# Side-chain replacements in a nanobody against a DUF503 protein

A glutamate near the end of a helix is the landmark of this site on a bacterial DUF503 domain-containing protein. Just beyond it come an acidic loop and a valine-rich strand, so charged and greasy surfaces lie side by side.

Target sequence: MIIGLRTVELFIPHAQSLKEKRQVLRRIKDRVKSKLNVSYSEIDHQDKWQRSCLGFVTIANRRVDIDRRLDSIIRIIEADDRVVVVEMEQEYL

Starting nanobody (VHH): EVQLVESGGGVVQPGGSLRLSCVASRISISDLRMAWYRQTPGNQRDWLATIKTSGATFYADSVKGRFTVSRDNAKNTVYLQMNSLRPEDTALYYCRDFGHMYWGQGTLVTVSS

The two are predicted to dock like this:
């Protein structure tokens, strides 16, 4: 049993309010939720319009399955041109 | 072993221009999202620009309008065109692939009069 954690730092260049940021993040979160078995939360920058840090966690028996699932999250995020990934980290627990 | 090699750094006067190159080996950049960063001593690397696999480009506010990211898939190379350089642009510049988490070695840019 392996637990995978990915943290993703985001820049939302055109958000002009927390409401606009939340709309962008909600669309991303809904797409991830519909396609992948992961738990997620905004873990930093909750008060910033153009920044967010999202945490994603998942569980599997093999590291390669963790990696595929967490890499699919990056593809979902990067498919949305309203947001760009500026940094990410990964841990196994 | 995938490698990213930055080049094109040097010494220029304020207002000058440089073009940095990031050449990838053993992986095709056409399938990669590529980004540029810079770092001054004692600080974290700052994100500057990204080119997505779609060709969409994004810039940090500090460089928007002065820097342009582009790529040439045939040469397996990503470029950073830097115009209107300022002394605060002095840094070690890196390229990165987030799809595979690779860093380049860095190329030094010095802007001084």

All structures and outcomes here are computed rather than measured, so read every binding effect as a prediction. Numbering is sequential along each chain and follows no antibody scheme.

In the starting model, the binder's Arg33 in CDR1 forms a salt bridge with that glutamate, target Glu78. In CDR2, Lys52 meets the helix end and acidic loop, while Thr50 and Phe58 lie against target Val84. Framework Trp47 covers target Phe11, Val84 and Val86, and framework Tyr37 hydrogen bonds to the target's Val86 backbone. CDR3 meets target Val85, Glu87 and Met88. Each candidate is built on the current lead and compared with it, beginning with this design.

## Arginine 33 to threonine, phenylalanine 58 to proline, tyrosine 59 to tryptophan

These replacements leave the nanobody a weaker predicted binder, and they are dropped. Thr33 trades the salt bridge with target Glu78 for a hydrogen bond. Pro58 keeps target Val84 but loses Pro13 and Asp81, and binder Lys52 no longer pairs with Asp81. Position 59 in CDR2 only grazes target Phe11 either way. Lost aromatic packing may contribute, but the effects cannot be separated.

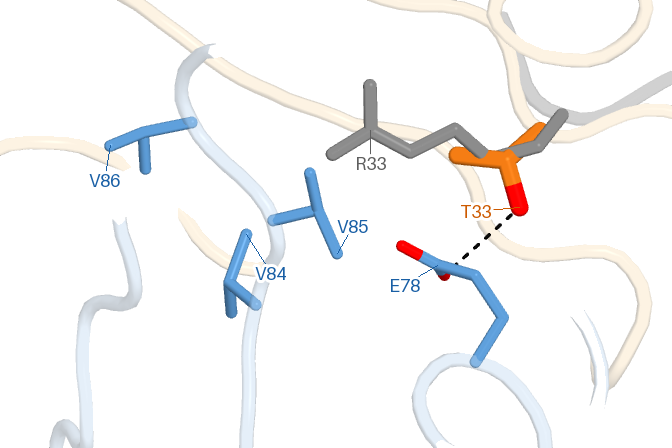
Arginine 33 to threonine, with the old side chain gray, the new one orange, and target Glu78, Val84, Val85 and Val86 blue. Here and below, any dashes link polar atoms that lie close in one sampled model; some don't hold up in repeat predictions, and the text doesn't count them.

## Glycine 99 to glutamine

Modelled with the target, the glycine 99 to glutamine candidate seems no different as a binder. Neither residue makes a lasting target contact from this CDR3 position, and the current lead stays.

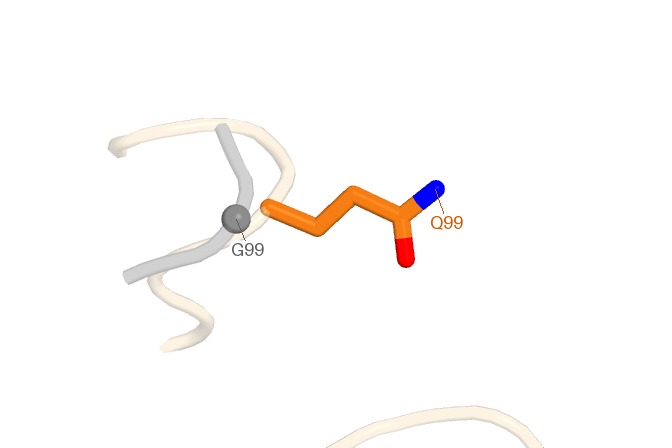
Glycine 99 to glutamine, with no target residue near enough to draw.

## Lysine 52 to leucine, phenylalanine 98 to methionine, methionine 101 to asparagine

For this combination, the predicted binding verdict is strongly unfavorable, and it is discarded. The candidate has no reliable placement on the target, so its contacts cannot be read. In the current lead, Lys52 hydrogen bonds to the backbone of target Glu78, Asp80 and Val83, which a leucine side chain cannot do. That is a plausible cause, although the CDR3 residues that touch target Val85 and Met88 change too.

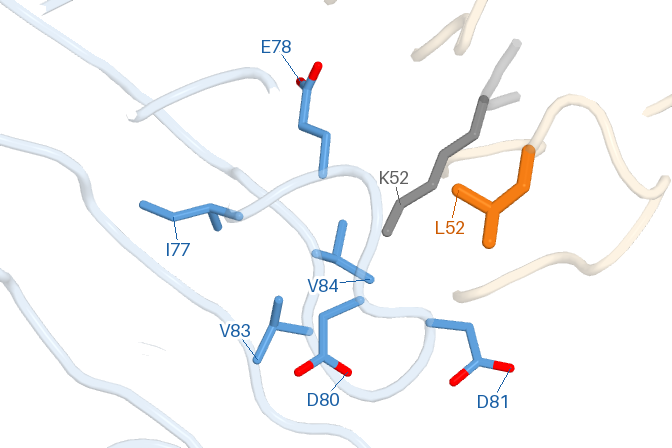
Lysine 52 to leucine among target Ile77, Glu78, Asp80, Asp81, Val83 and Val84.

## Lysine 52 to tyrosine

Lysine 52 to tyrosine is predicted to destabilize the complex severely. This replacement alone leaves the model without a convincing binding mode. Lysine's ammonium group suits the backbone carbonyls exposed at a helix end, and a neutral, bulky phenol probably cannot serve them in the same way. Lys52 stays.

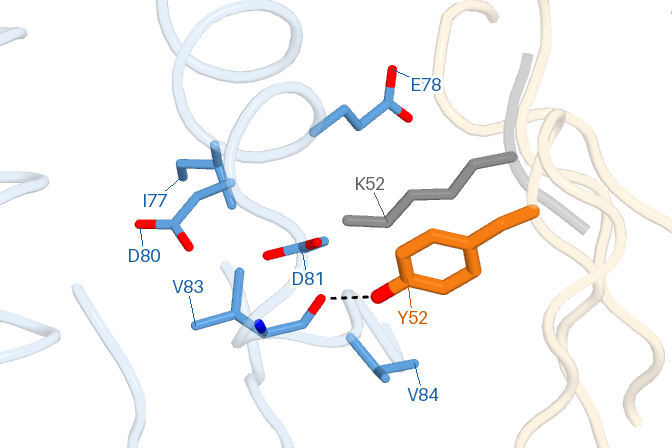
Lysine 52 to tyrosine near target Glu78, Asp80, Asp81 and Val83.

## Arginine 33 to glutamate, phenylalanine 58 to leucine, phenylalanine 98 to glycine

This candidate is computed to bind far more weakly than the current lead and is set aside. Its placement is uncertain, so any explanation is inference. Glu33 would bring a negative charge up to target Glu78, Leu58 would offer less surface to target Pro13 and Val84, and Gly98 has no side chain for target Val85 and Met88.

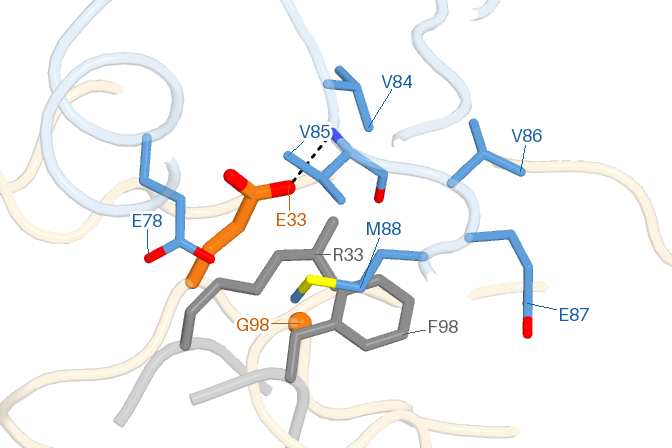
Arginine 33 to glutamate and phenylalanine 98 to glycine, with target Glu78 and Val84 through Met88.

## Methionine 101 to asparagine

Methionine 101 to asparagine leaves predicted binding about as good as before. Met101 in CDR3 rests on target Met88, whereas Asn101 makes no consistent contact here, suggesting that this packing contributes little. The current lead is unchanged.

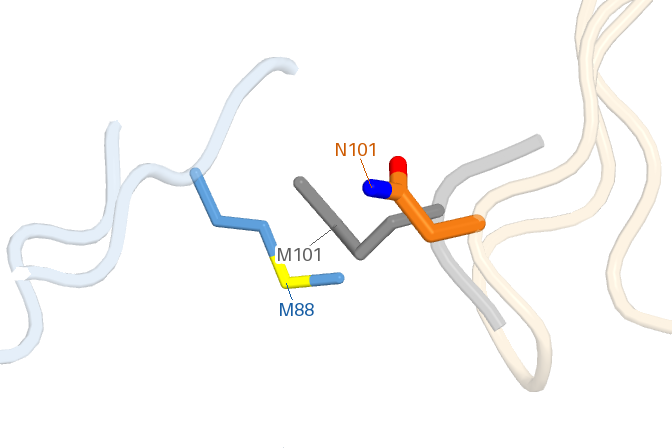
Methionine 101 to asparagine beside target Met88.

## Arginine 33 to lysine, arginine 96 to tyrosine, phenylalanine 98 to leucine

In the modelled complex, this candidate appears a far weaker binder, and it is not kept. No trustworthy arrangement emerges. Lys33 preserves the positive charge and Leu98 remains hydrophobic, but Tyr96 cannot reproduce the salt bridge from Arg96 in CDR3 to target Glu87. That loss is a reasonable suspect, though it is not tested alone.

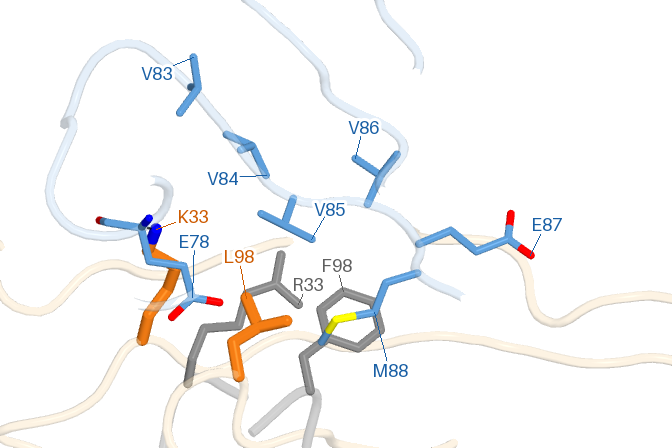
Phenylalanine 98 to leucine and arginine 33 to lysine, with target Glu78 and Val83 through Met88.

## Tyrosine 59 to phenylalanine

For tyrosine 59 to phenylalanine, the computed binding verdict is neutral. Either ring only brushes target Phe11, so the hydroxyl presumably has little to do at the interface. The current lead retains Tyr59.

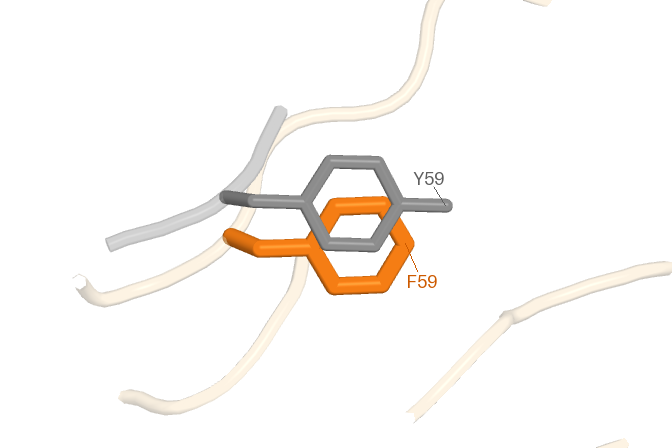
Tyrosine 59 to phenylalanine, with no target residue within drawing distance.

## Arginine 33 to tyrosine

Arginine 33 to tyrosine leaves the predicted stability of the complex about the same and is not adopted. The ring lies against target Arg75 and Glu78. The salt bridge to Glu78 disappears, as does the one between binder Lys52 and target Asp81. Either the new packing compensates or these charge pairs are worth little.

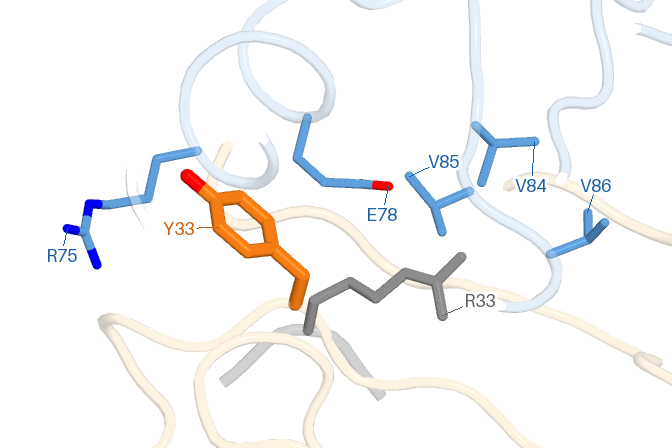
Arginine 33 to tyrosine, with target Arg75, Glu78 and Val84 through Val86.

## Phenylalanine 98 to isoleucine

The phenylalanine 98 to isoleucine candidate is about level with the current lead in predicted binding, so the lead stands. Ile98 holds on to target Val85 but no longer reaches Met88. An aromatic ring seems unnecessary here.

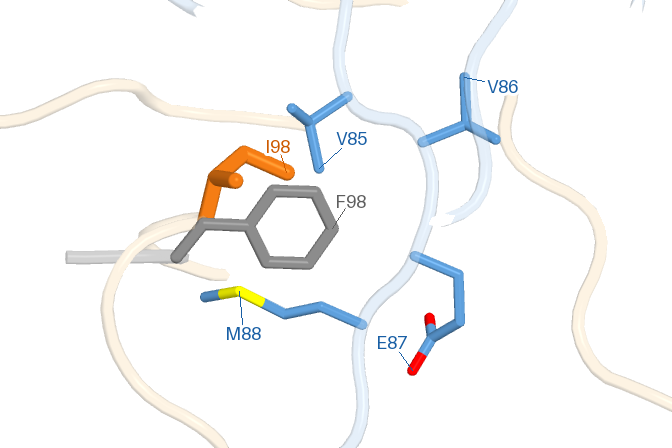
Phenylalanine 98 to isoleucine alongside target Val85 through Met88.

## Lysine 52 to serine

Lysine 52 to serine leaves a far weaker predicted binder and is rejected. The nanobody cannot be placed with confidence. Since small serine fails as bulky tyrosine does, crowding alone is an unlikely explanation. Both lack the long, flexible arm and charged tip that lysine extends toward the target backbone.

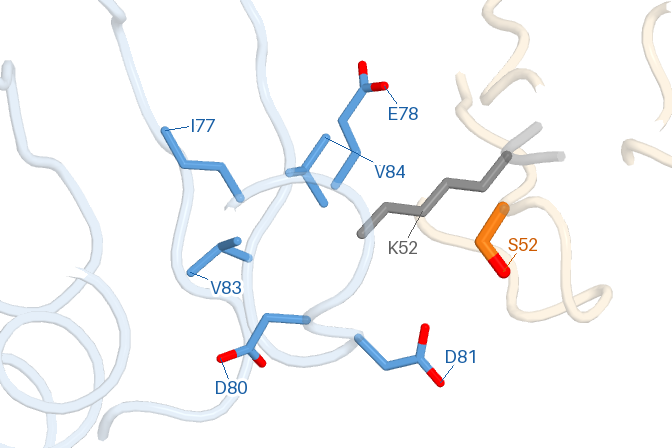
Lysine 52 to serine near target Ile77, Glu78, Asp80, Asp81 and Val83.

## Phenylalanine 98 to methionine, glycine 99 to glutamine, methionine 101 to asparagine

Modelled with the target, this candidate appears a stronger binder, and all three replacements enter the current lead. Met98 touches target Val85 but gives up Met88, Asn101 sits against target Met88, and Gln99 has no persistent partner. These contacts do not explain the gain. The replacements at 99 and 101 are each neutral alone, but Met98 is not tested alone, so the credit belongs to the combination.

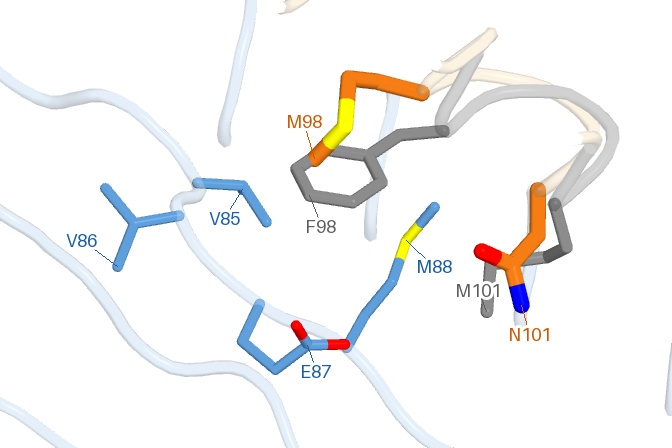
Phenylalanine 98 to methionine and methionine 101 to asparagine, with target Val85 through Met88.

## Arginine 33 to asparagine, lysine 52 to tryptophan, phenylalanine 58 to tryptophan

The predicted binding verdict on this set is strongly unfavorable, and none of it carries forward. There is no dependable bound geometry to inspect. Losing the bonds from Lys52 to the target backbone could be enough, judging from the single replacements there. The shorter Asn33 and larger Trp58 cannot be assessed separately.

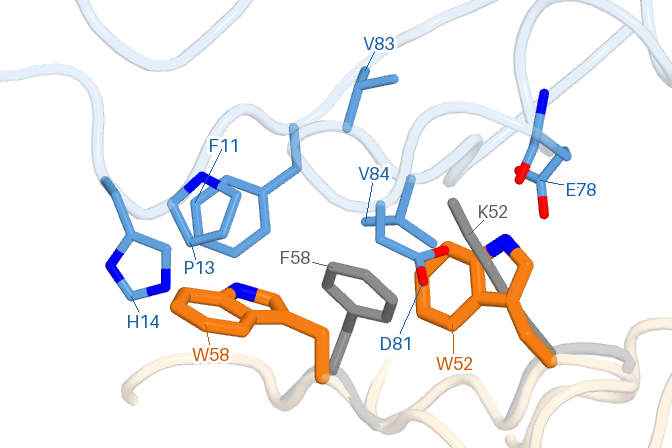
Lysine 52 to tryptophan and phenylalanine 58 to tryptophan, laid onto the earlier design's pose, near target Phe11, Pro13, Glu78, Asp81 and Val84.

## Threonine 50 to isoleucine, tyrosine 59 to lysine, asparagine 101 to leucine

Together these replacements are predicted to destabilize the complex, so they are dropped. Ile50 reaches target Val86 as well as Val84, Lys59 hardly meets target Phe11, and Leu101 stays on target Met88. Binder Tyr37 gains a hydrogen bond to target Glu87, and binder Lys52 a salt bridge to target Glu78.

However, binder Trp47 loses target Val84 and binder Met98 loses target Val85. The larger Ile50 may disturb the fit along the strand, though no candidate isolates it.

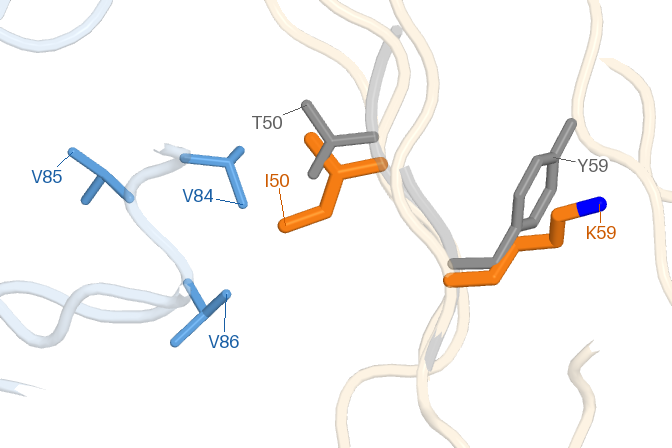
Threonine 50 to isoleucine and tyrosine 59 to lysine, with target Val84, Val85 and Val86.

## Alanine 56 to isoleucine

The alanine 56 to isoleucine candidate is expected to bind much like the current lead, which keeps Ala56. Both side chains touch target Asp81 from CDR2. With isoleucine, though, Asp81 loses its salt bridge to binder Lys52, its hydrogen bond to binder Ser54 and its packing with binder Phe58. The interface seems to tolerate rearrangement around this aspartate.

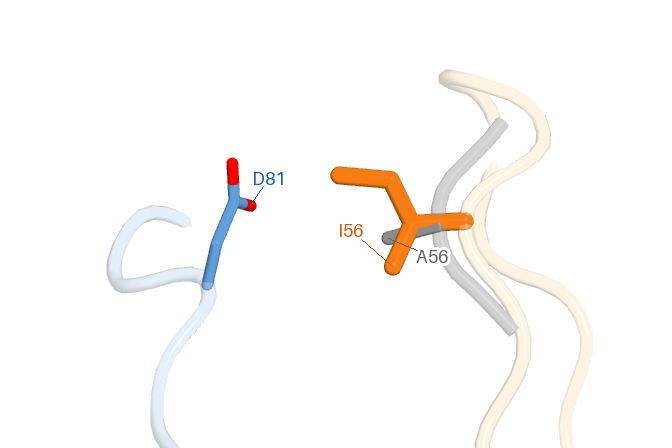
Alanine 56 to isoleucine beside target Asp81.

## Histidine 100 to tyrosine

Histidine 100 to tyrosine makes the nanobody a stronger predicted binder and joins the current lead. His100 in CDR3 has no regular target contact, whereas Tyr100 leans on Asp71 in the target helix. Neighboring binder Gln99 also gains a hydrogen bond to the Asp71 backbone. The larger ring probably helps settle the loop against the helix.

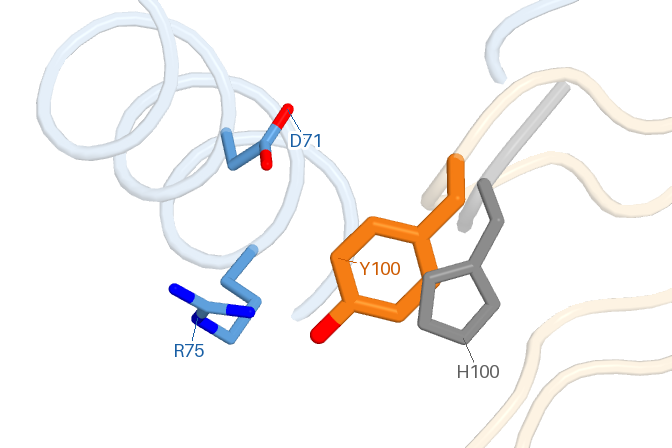
Histidine 100 to tyrosine, with target Asp71 and Arg75.

## Arginine 33 to glutamine

In the modelled complex, the arginine 33 to glutamine candidate appears a stronger binder, and it becomes the current lead. Gln33 still lies against target Glu78 without the salt bridge, and binder Lys52 loses its pairing with target Asp81.

New hydrogen bonds run from the binder's Asp31 backbone to target Arg75, from its Thr53 backbone to target Glu78, and from Lys52 to the target's Ile77 backbone. The shorter glutamine may let CDR1 and CDR2 seat more snugly on the helix.

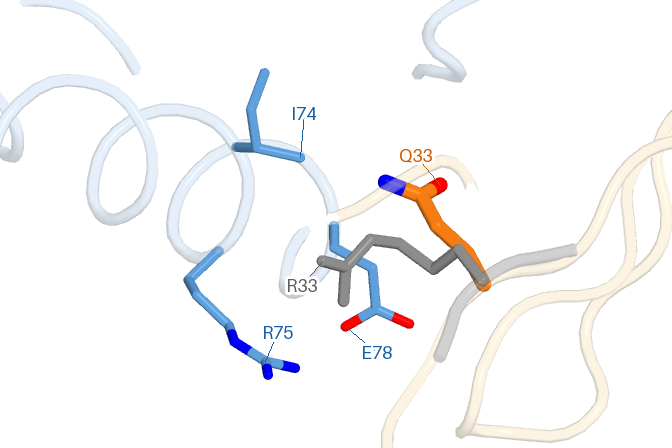
Arginine 33 to glutamine, with target Ile74, Arg75 and Glu78.

## The resulting nanobody

The best design overall carries arginine 33 to glutamine, phenylalanine 98 to methionine, glycine 99 to glutamine, histidine 100 to tyrosine and methionine 101 to asparagine. It is predicted to bind far better than the start, and its interface is modelled with confidence.

Final sequence: EVQLVESGGGVVQPGGSLRLSCVASRISISDLQMAWYRQTPGNQRDWLATIKTSGATFYADSVKGRFTVSRDNAKNTVYLQMNSLRPEDTALYYCRDMQYNYWGQGTLVTVSS

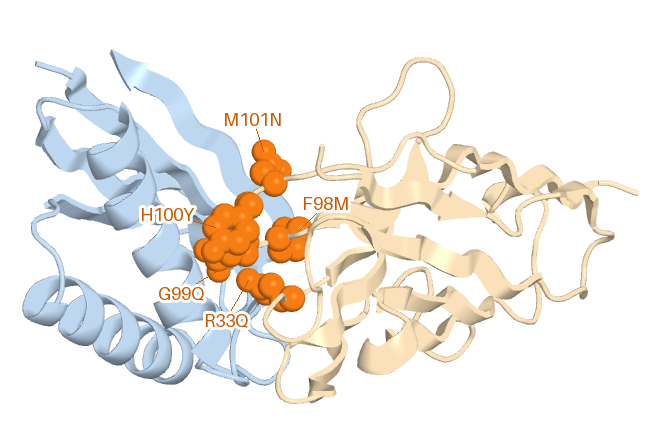
The whole final complex, with the target pale blue, the binder pale orange, and side chains that differ from the start as orange spheres.

## What this target wants from a binder

Above all, the predictions favor lysine at binder position 52, donating hydrogen bonds to the backbone of target Ile77, Glu78, Asp80 and Val83. Its salt bridge to target Asp81 appears dispensable.

Along the helix, they favor neutral Gln33 against target Glu78 and aromatic Tyr100 against target Asp71. In the final model, binder Asp31, Gln99 and Tyr100 all offer polar partners to target Arg75.

Over the strands, the favored design keeps Trp47, Thr50 and Phe58 around target Val84, Tyr37 bonded to the target's Val86 backbone, and positive Arg96 facing target Glu87, although none of these is tested alone. A hydrophobic side chain at 98 suits target Val85, with methionine favored in the company of Gln99 and Asn101. Binder positions 56, 59 and 101 each tolerate the single replacement tried.

The predictions argue most firmly against replacing Lys52. More tentatively, because the evidence comes from combined replacements, they discourage an acid facing target Glu78, removing the charge at 96, shrinking Phe58, and adding bulk at 50 at the expense of existing packing on the target's valines.